Student: The target is centriolar satellite-associated tubulin polyglutamylase complex regulator 1, possibly just one domain of it: MCTKMNPDRFNPTLSVDEYLAETNVLFYLNDAVTQLLEHKEEYTQFGIVRYFAEYFSSVKNGNHVLFREFGYIKATAHNRASFIRVLWRCFRQIGKNGDLLAMLEYSSLLQLLCPDFPVEMVQHAARSDLA

The starting design is a 77-residue minibinder: DIEEALEELLELAKEIKKKIEKKDVSINDIFALFFAFQKYMREARKNGNDGDEADEIEDEVEELLIKAWDVIFEKAS

Modelled complex:
């Protein structure tokens, strides 16, 4: 890890450490490399440059959190916001057809998108008694 | 009717804002807000009132969801 970067080069009001904490760039670079190495044959058949471009595009649009583990989803503020926005989009898309989801269907969708979501949190939500 | 659904949604949002300040919001509050909003939008569509006012309410609900969600994960970390 290089720690000799000039803080003024990126943002004169942020130190290097503040910039790294605010952007989470090292977290996403590490995840991108980890995913590449775990799925090398799938991701590199179209080229490494394209892989990284698509990875960071997914981070930007928030779809990088789909079907990821709970620990990943909660790891950064951006990941947490991305996940609730995905849920919100799903619920709005279903609702466009005039359908109302039952409260248990909300929890089922949550667990579909994140299968290891803590059960105790989901169980409390499922007991909602909205008539 | 649309006025009842909107009043219910706004009252729930007010309650959830108080819970956010107290760090006492849960997934149940998230789902309740989803349901209240869907009920409002169903009524708004029936009455043709899904224009600018509904868009503003949608944006406010989304912002509130993000704040509530972040508090929930603070407690889980």
């Amino acid at each position: 890890m290089c720690t000799k970067m000039n803080p003024d080069r990126f943002n004169p009001t942020l130190s290097v450490d503040e910039y790294l904490a605010e952007t989470n760039v090292l977290f996403y670079l590490n995840d991108a490399v980890t995913q590449l190495l775990e799925h090398k044959e799938e991701y590199t058949q179209f080229g490494i440059v394209r892989y990284f471009a698509e990875y960071f595009s997914s981070v930007k649009n928030g779809n990088h959190v789909l079907f990821r583990e709970f620990g990943y989803i909660k790891a950064t503020a951006h990941n947490r916001a991305s996940f609730i926005r995905v849920l919100w989009r799903c619920f709005r898309q279903i609702g466009k057809n005039g359908d109302l989801l039952a409260m248990l269907e909300y929890s089922s969708l949550l667990q579909l998108l994140c299968p290891d979501f803590p059960v105790e949190m989901v169980q409390h939500a499922a007991r909602s008694d909205l008539a | 009717d649309i006025e009842e659904a909107l009043e219910e949604l706004l009252e729930l949002a007010k309650e959830i804002k108080k819970k956010i300040e107290k760090k006492d919001v849960s997934i149940n509050d998230i789902f309740a807000l989803f349901f209240a909003f869907q009920k409002y939008m169903r009524e708004a569509r029936k009455n043709g009132n899904d224009g600018d006012e509904a868009d503003e309410i949608e944006d406010e609900v989304e912002e509130l969801l993000i704040k509530a969600w972040d508090v929930i994960f603070e407690k889980a970390s």

How does it sit on the target?

Tutor: The structures and outcomes here are model predictions, and experiments might show something different. From the binder's helix 2, Phe31, Phe34 and Phe37 cover a hydrophobic surface that includes target Trp88, Phe91 and Tyr106, while Gln38 reaches the target loop around Leu101. On helix 3, Trp69 lies against target Phe83, Ile84 and Phe117, and Glu58, Glu62 and Asp70 form salt bridges with target Arg92, Arg85 and Arg80, respectively.

Student: What does the binder swap F35Y do?

Tutor: Predicted binding is about the same, so the starting design stays. The residue keeps its backbone hydrogen bond to target Tyr106 and trades contact with target Leu130 for Leu100. The added hydroxyl finds no evident partner.

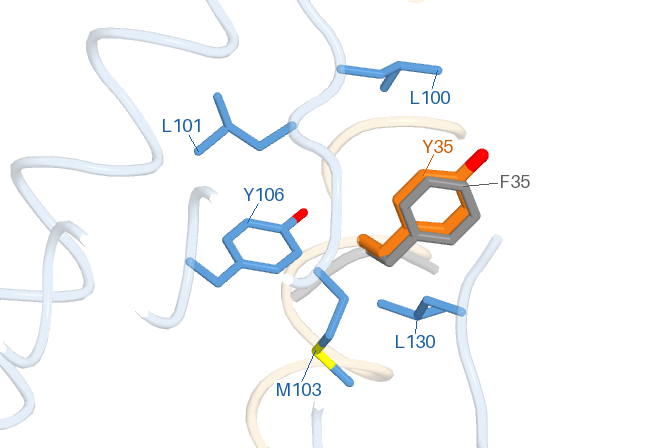
F35Y near target Leu100, Tyr106 and Leu130, with the old side chain gray, the new one orange and target residues blue. The close-ups each come from a single predicted structure, whose polar contacts are dashed; the text follows the consensus of the predictions, so the two can differ.

Student: And N28H/V61Y/I66D?

Tutor: That mutant is predicted to bind more weakly. His28 settles against target Met103 and Ala125, but binder positions 61 and 66 lose their contacts with target Trp88 and Arg85. The salt bridge to target Arg80 also disappears, so helix 3 may lose more than helix 2 gains.

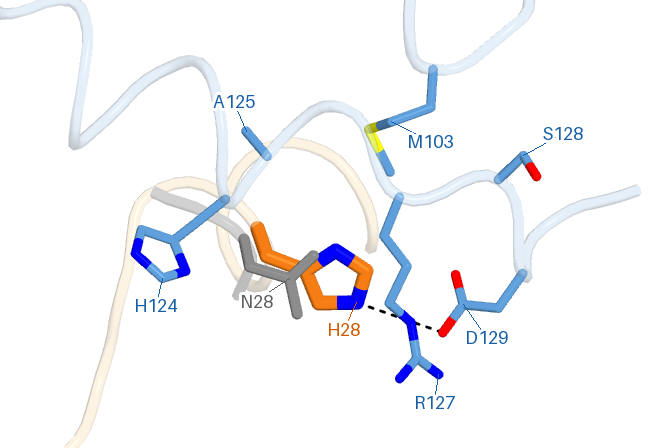
N28H beside target Met103, His124 and Ala125.

Student: What about D70E?

Tutor: It is predicted to bind more tightly and becomes the best design so far. Glu70 keeps the salt bridge with target Arg80 and also rests against that residue. The extra methylene probably lets it make closer contact while preserving the charge pair.

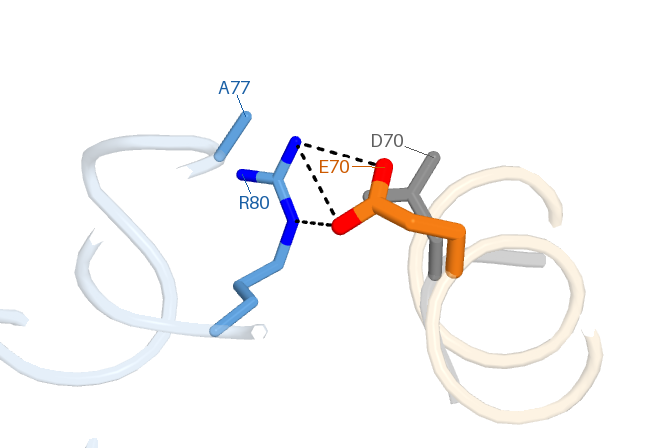
D70E with target Ala77 and Arg80.

Student: With Glu70 in place, what does L12I do?

Tutor: Predicted binding hardly changes, and the swap is left behind. Position 12 is on the binder's helix 1, where neither leucine nor isoleucine makes lasting contact with the target.

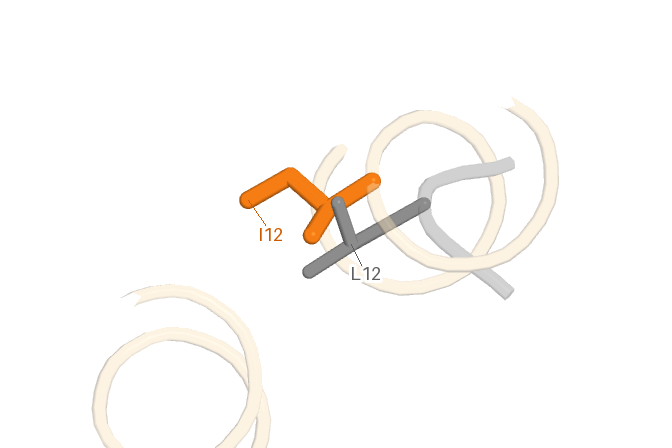
L12I, with no target residue near enough to draw.

Student: How does F31Y/F37M/R42K fare?

Tutor: It is an equally good predicted binder, near enough, and is not kept. Tyr31 gives up target Leu110 but hydrogen-bonds to the target backbone at Leu101 and Met103, as Lys42 does at Gly98. Met37 still touches target Trp88, though binder Val61 and Leu65 no longer do. The gains and losses may cancel.

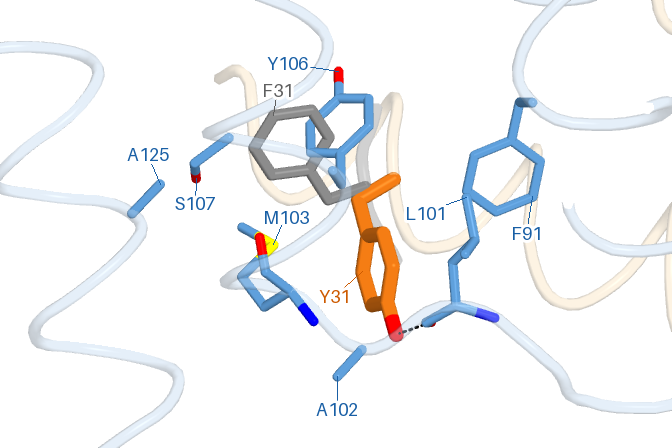
F31Y among target Phe91, Leu101, Met103 and Tyr106.

Student: And R45T/E70R?

Tutor: This is a far poorer predicted binder. Arg45 only grazes target Lys96, so threonine has little to lose there. Arg70, however, loses the salt bridge and packing with target Arg80. Repulsion between the arginines is a plausible cause, although the two swaps come together.

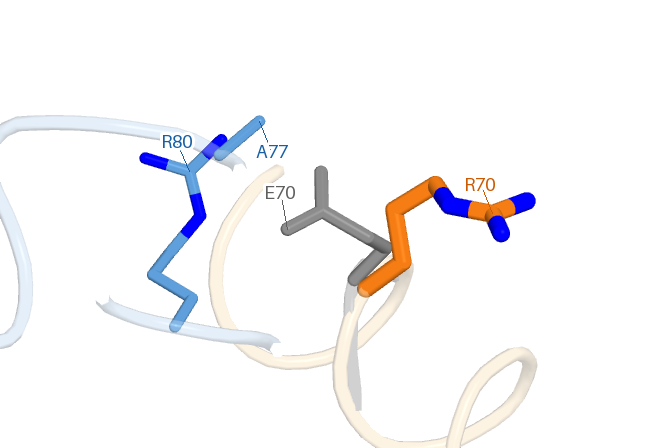
E70R with target Ala77 and Arg80.

Student: What happens with F31I/E62F?

Tutor: It is predicted to bind much more weakly. The smaller Ile31 keeps target Met103 and Tyr106 but no longer reaches Leu110. Phe62 lies against target Arg85 and Trp88, yet cannot replace glutamate's salt bridge to that arginine. Either loss could matter.

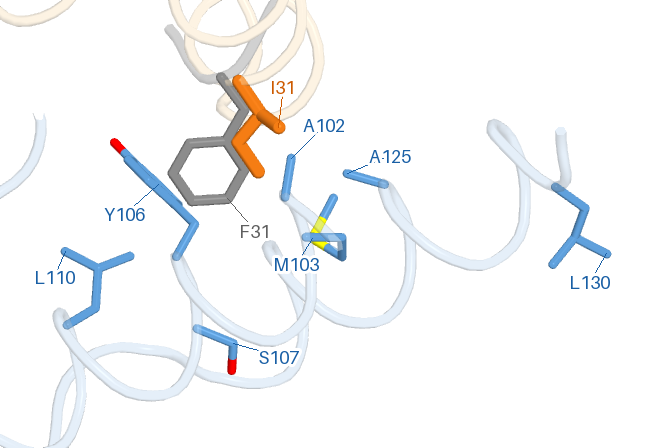
F31I near target Met103, Tyr106 and Leu110.

Student: What about R42A/W69D/I72N?

Tutor: Predicted binding is far weaker, and the binder cannot be placed reliably, so its new contacts are unknown. Arg42 and Ile72 are peripheral beforehand, whereas Trp69 nestles against target Phe83, Ile84 and Phe117. A small, charged aspartate probably suits that hydrophobic patch badly.

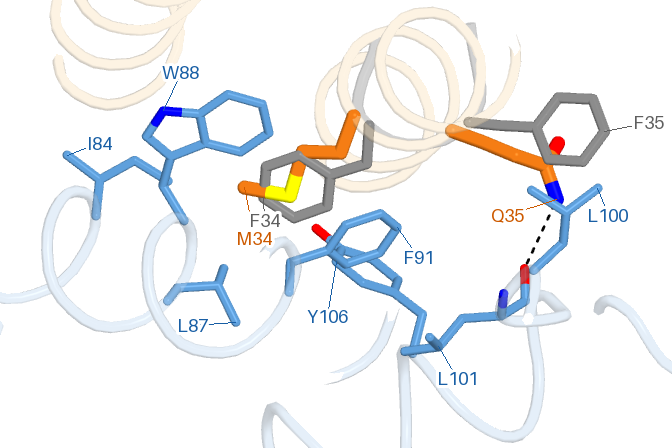
F34M and F35Q near target Trp88, Phe91 and Leu101.

Student: And F34M/F35Q/E70D, which comes just before that mutant?

Tutor: Predicted binding is roughly level with the best design so far, which stays. Met34 covers target Leu87, Trp88 and Phe91 as phenylalanine does. Gln35 trades contact with target Leu100 for a hydrogen bond to the Leu101 backbone, perhaps offsetting the packing that Asp70 loses against target Arg80.

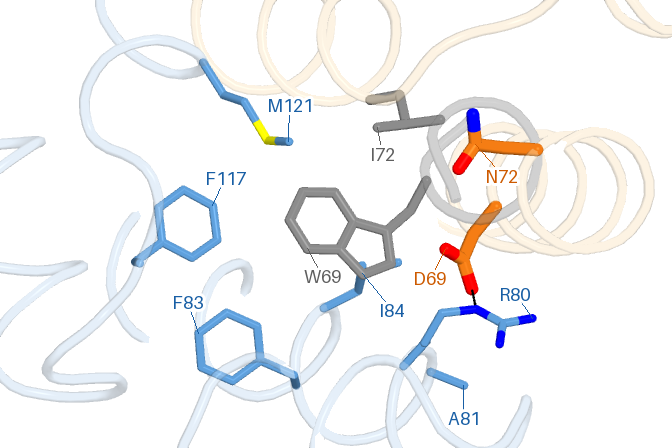
W69D and I72N with target Phe83, Ile84, Phe117 and Met121.

Student: How does F31L/Q38M/E70D do?

Tutor: It is a much poorer predicted binder, with no dependable placement on the target. Leucine removes the aromatic ring beside target Met103 and Tyr106, and methionine cannot make Gln38's hydrogen bonds to the target backbone at Phe91 and Leu101. Those are possible causes, along with the shorter acid at 70.

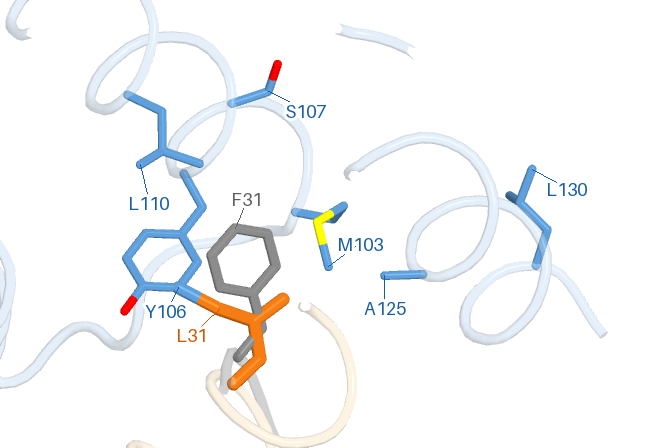
F31L beside target Met103, Tyr106 and Leu110.

Student: And F31W/K39E/E70L?

Tutor: The mutant is predicted to bind far more weakly, and the binder shifts position. Trp31 meets target Ala102 but loses Leu110, while Glu39 makes no lasting contact. Leu70 touches target Arg80 and Ile84 without a salt bridge. The bulkier ring and the missing charge pair may both contribute.

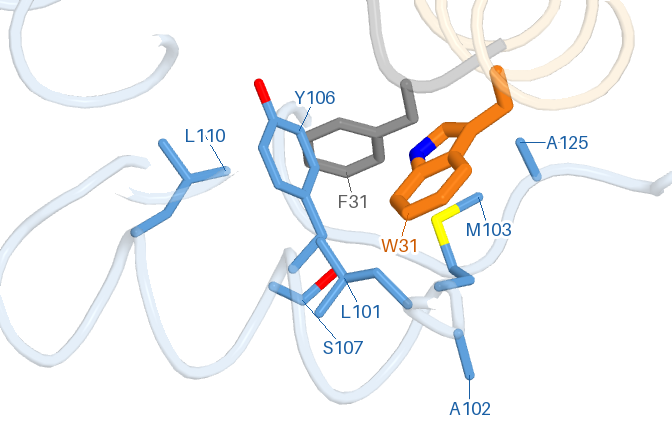
F31W among target Ala102, Met103 and Tyr106.

Student: What does N28Q/F37K/E70D give?

Tutor: A poorer predicted binder. Gln28 rests against target Ala125, and Lys37 still reaches target Trp88, but binder Val61 and Leu65 lose that tryptophan. Lysine may cover its ring less well than phenylalanine does, and Asp70 retains only the salt bridge with target Arg80.

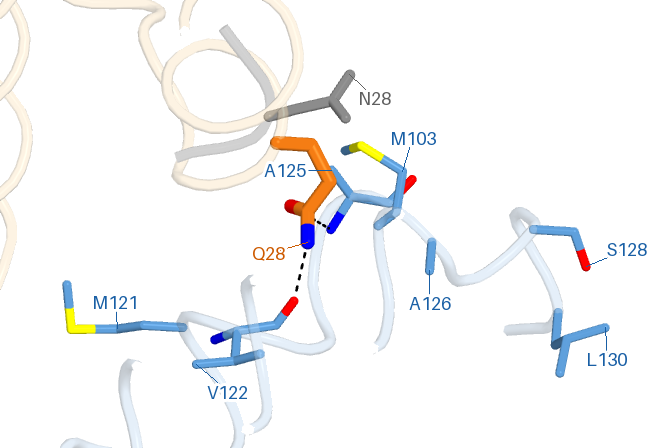
N28Q near target Met103 and Ala125.

Student: How about E58S/W69F/E70D?

Tutor: Predicted binding is much weaker. Ser58 hydrogen-bonds to target Arg92 in place of a salt bridge. Phe69 contacts target Ile84 and Leu87, but loses Phe83, Phe117 and tryptophan's hydrogen bond to the Arg80 backbone. With Asp70 shortened too, helix 3 seems to loosen at several points.

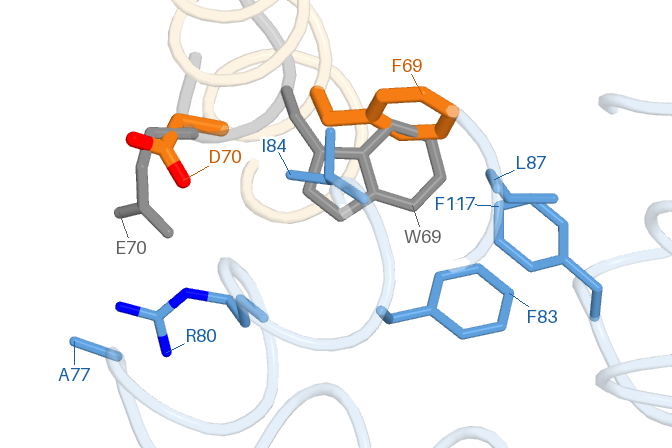
W69F and E70D with target Arg80, Ile84, Leu87 and Phe117.

Student: And E70F alone?

Tutor: It is predicted to bind more weakly. The ring leaves target Arg80 for Ala77 and Ala81. This single swap suggests that touching those small side chains is worth less than pairing an acid with the arginine.

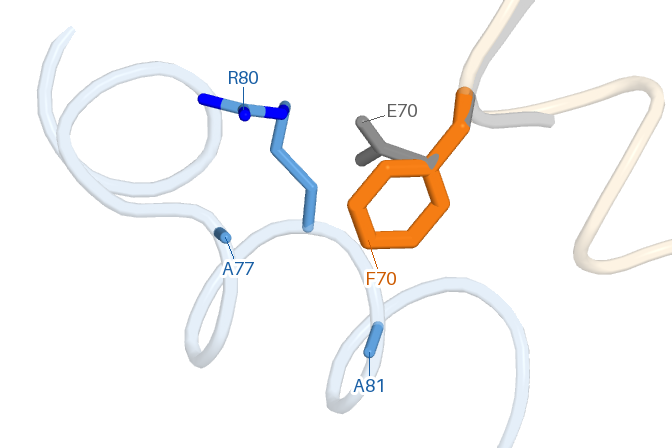
E70F beside target Ala77, Arg80 and Ala81.

Student: What about F34Y/Q38V/E58Y?

Tutor: That is a poorer predicted binder. Tyr34 loses target Leu87, and the short, nonpolar Val38 cannot make glutamine's hydrogen bonds to the target backbone. Tyr58 lies against target Trp88 and Arg92, while binder Asp55 takes over the salt bridge. The lost hydrogen bonds are one plausible explanation.

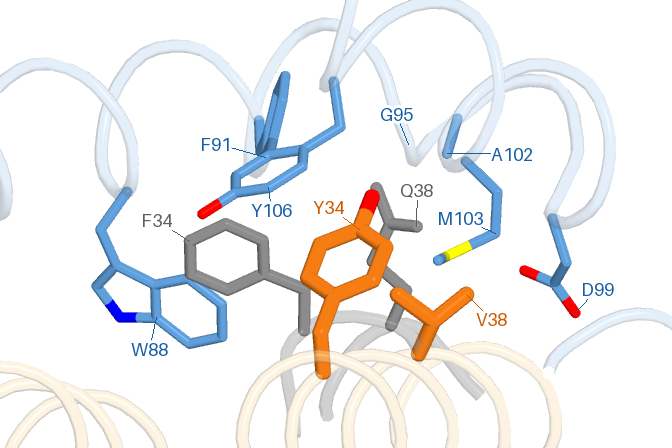
F34Y and Q38V near target Trp88, Phe91 and Asp99.

Student: How does I27M/F35N/Q38R compare?

Tutor: Its predicted binding is about the same, so it is not carried forward. Asn35 adds hydrogen bonds to target Tyr106 and the Leu101 backbone, and Arg38 bonds to the target backbone at Phe91, Ile94 and Asp99. Meanwhile Met27 loses target Phe117 and binder Phe31 loses target Leu110, which may offset those gains.

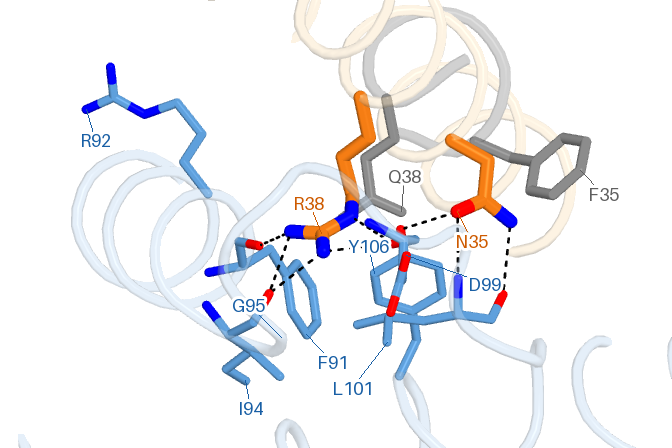
Q38R and F35N with target Phe91, Ile94, Asp99 and Leu101.

Student: And A32S/R45Y/E58W?

Tutor: There is little predicted difference, and the best design so far stands. Ser32 and Tyr45 hardly engage the target. Trp58 lies against target Trp88 and Arg92, and binder Asp55 again picks up the salt bridge, while Glu62 loses its own to target Arg85. Added packing may balance the lost charge pairing.

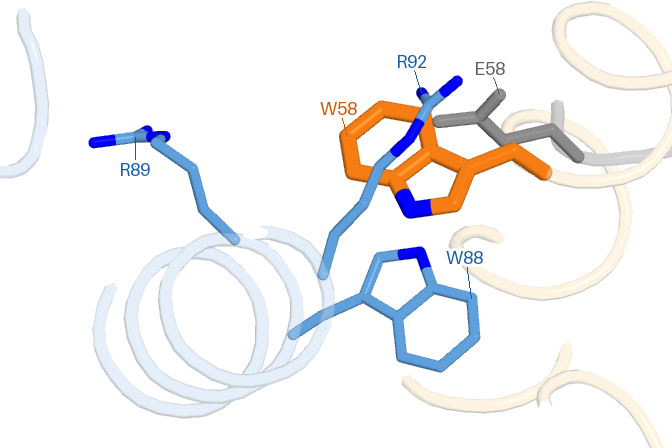
E58W beside target Trp88, Arg89 and Arg92.

Student: What does F34M/W69Y do?

Tutor: It is a better predicted binder and becomes the best design so far. Tyr69 keeps target Ile84, gives up Arg80, Phe83 and Phe117, and gains Leu87 and a hydrogen bond to Tyr106. Met34 keeps target Trp88 and Phe91 and trades Leu87 for Tyr106. The hydroxyl, which phenylalanine lacks, may help at 69, but neither swap is tested alone.

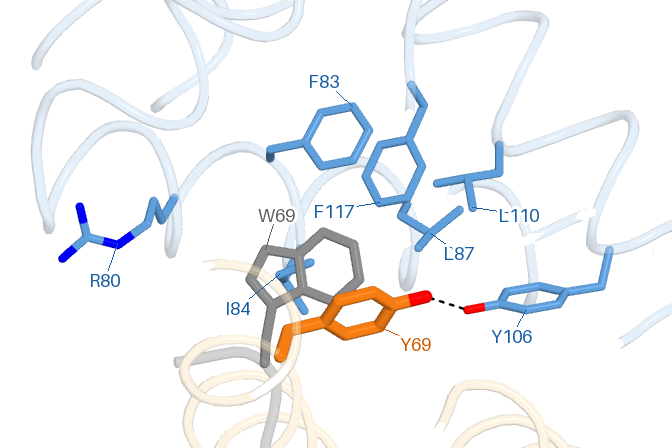
W69Y among target Ile84, Leu87 and Tyr106.

Student: On that design, what about F35N/Q38R/D55E?

Tutor: It is predicted to bind more tightly, and the swaps are kept. Asn35 stays against target Leu100 and hydrogen-bonds to the Leu101 backbone, previously Gln38's partner. Arg38 bonds to the target backbone at Phe91, Arg92, Ile94, Lys96 and Asp99; its long side chain and many donors suit a loop's carbonyls. Neither acid at 55 makes lasting contact. Since F35N/Q38R gives no predicted gain alongside I27M, its value probably depends on the surrounding residues.

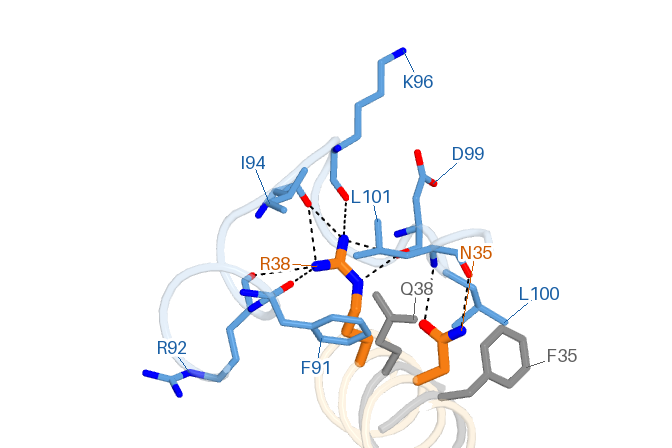
Q38R and F35N with target Phe91, Ile94, Lys96, Asp99 and Leu101.

Student: Which design is best overall?

Tutor: The one carrying F34M/F35N/Q38R/D55E/W69Y/D70E, which is predicted to bind far more tightly than the start, with a confidently modelled interface. Its sequence is: DIEEALEELLELAKEIKKKIEKKDVSINDIFALMNAFRKYMREARKNGNDGDEAEEIEDEVEELLIKAYEVIFEKAS

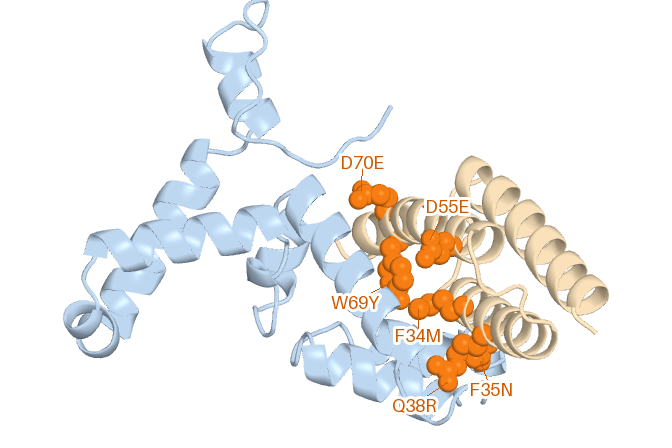
The final complex, with the target pale blue, the binder pale orange and side chains that differ from the start as orange spheres.

Student: So what does this target want from a binder?

Tutor: The predictions favor hydrophobic cover for target Trp88, Phe91 and Tyr106, supplied by binder Phe31, Met34 and Phe37, with Val61 and Leu65 alongside. At binder 69 they favor an aromatic ring that can also hydrogen-bond, with tyrosine doing best in the company of Met34.

Toward the target's loop, they favor hydrogen-bond donors at binder 35 and 38, ideally asparagine and arginine in this setting. Along helix 3 they favor acids facing the target's arginines, most clearly Glu70 opposite Arg80. Binder Glu58 and Glu62 pair with target Arg92 and Arg85, though 58 can tolerate tryptophan.

They argue against removing the acid at binder 70. Mutants with nonpolar residues at 38, aliphatic residues or tryptophan at 31, or aspartate or phenylalanine at 69 are also poorer predicted binders, though those warnings are less certain because each of those swaps comes with others.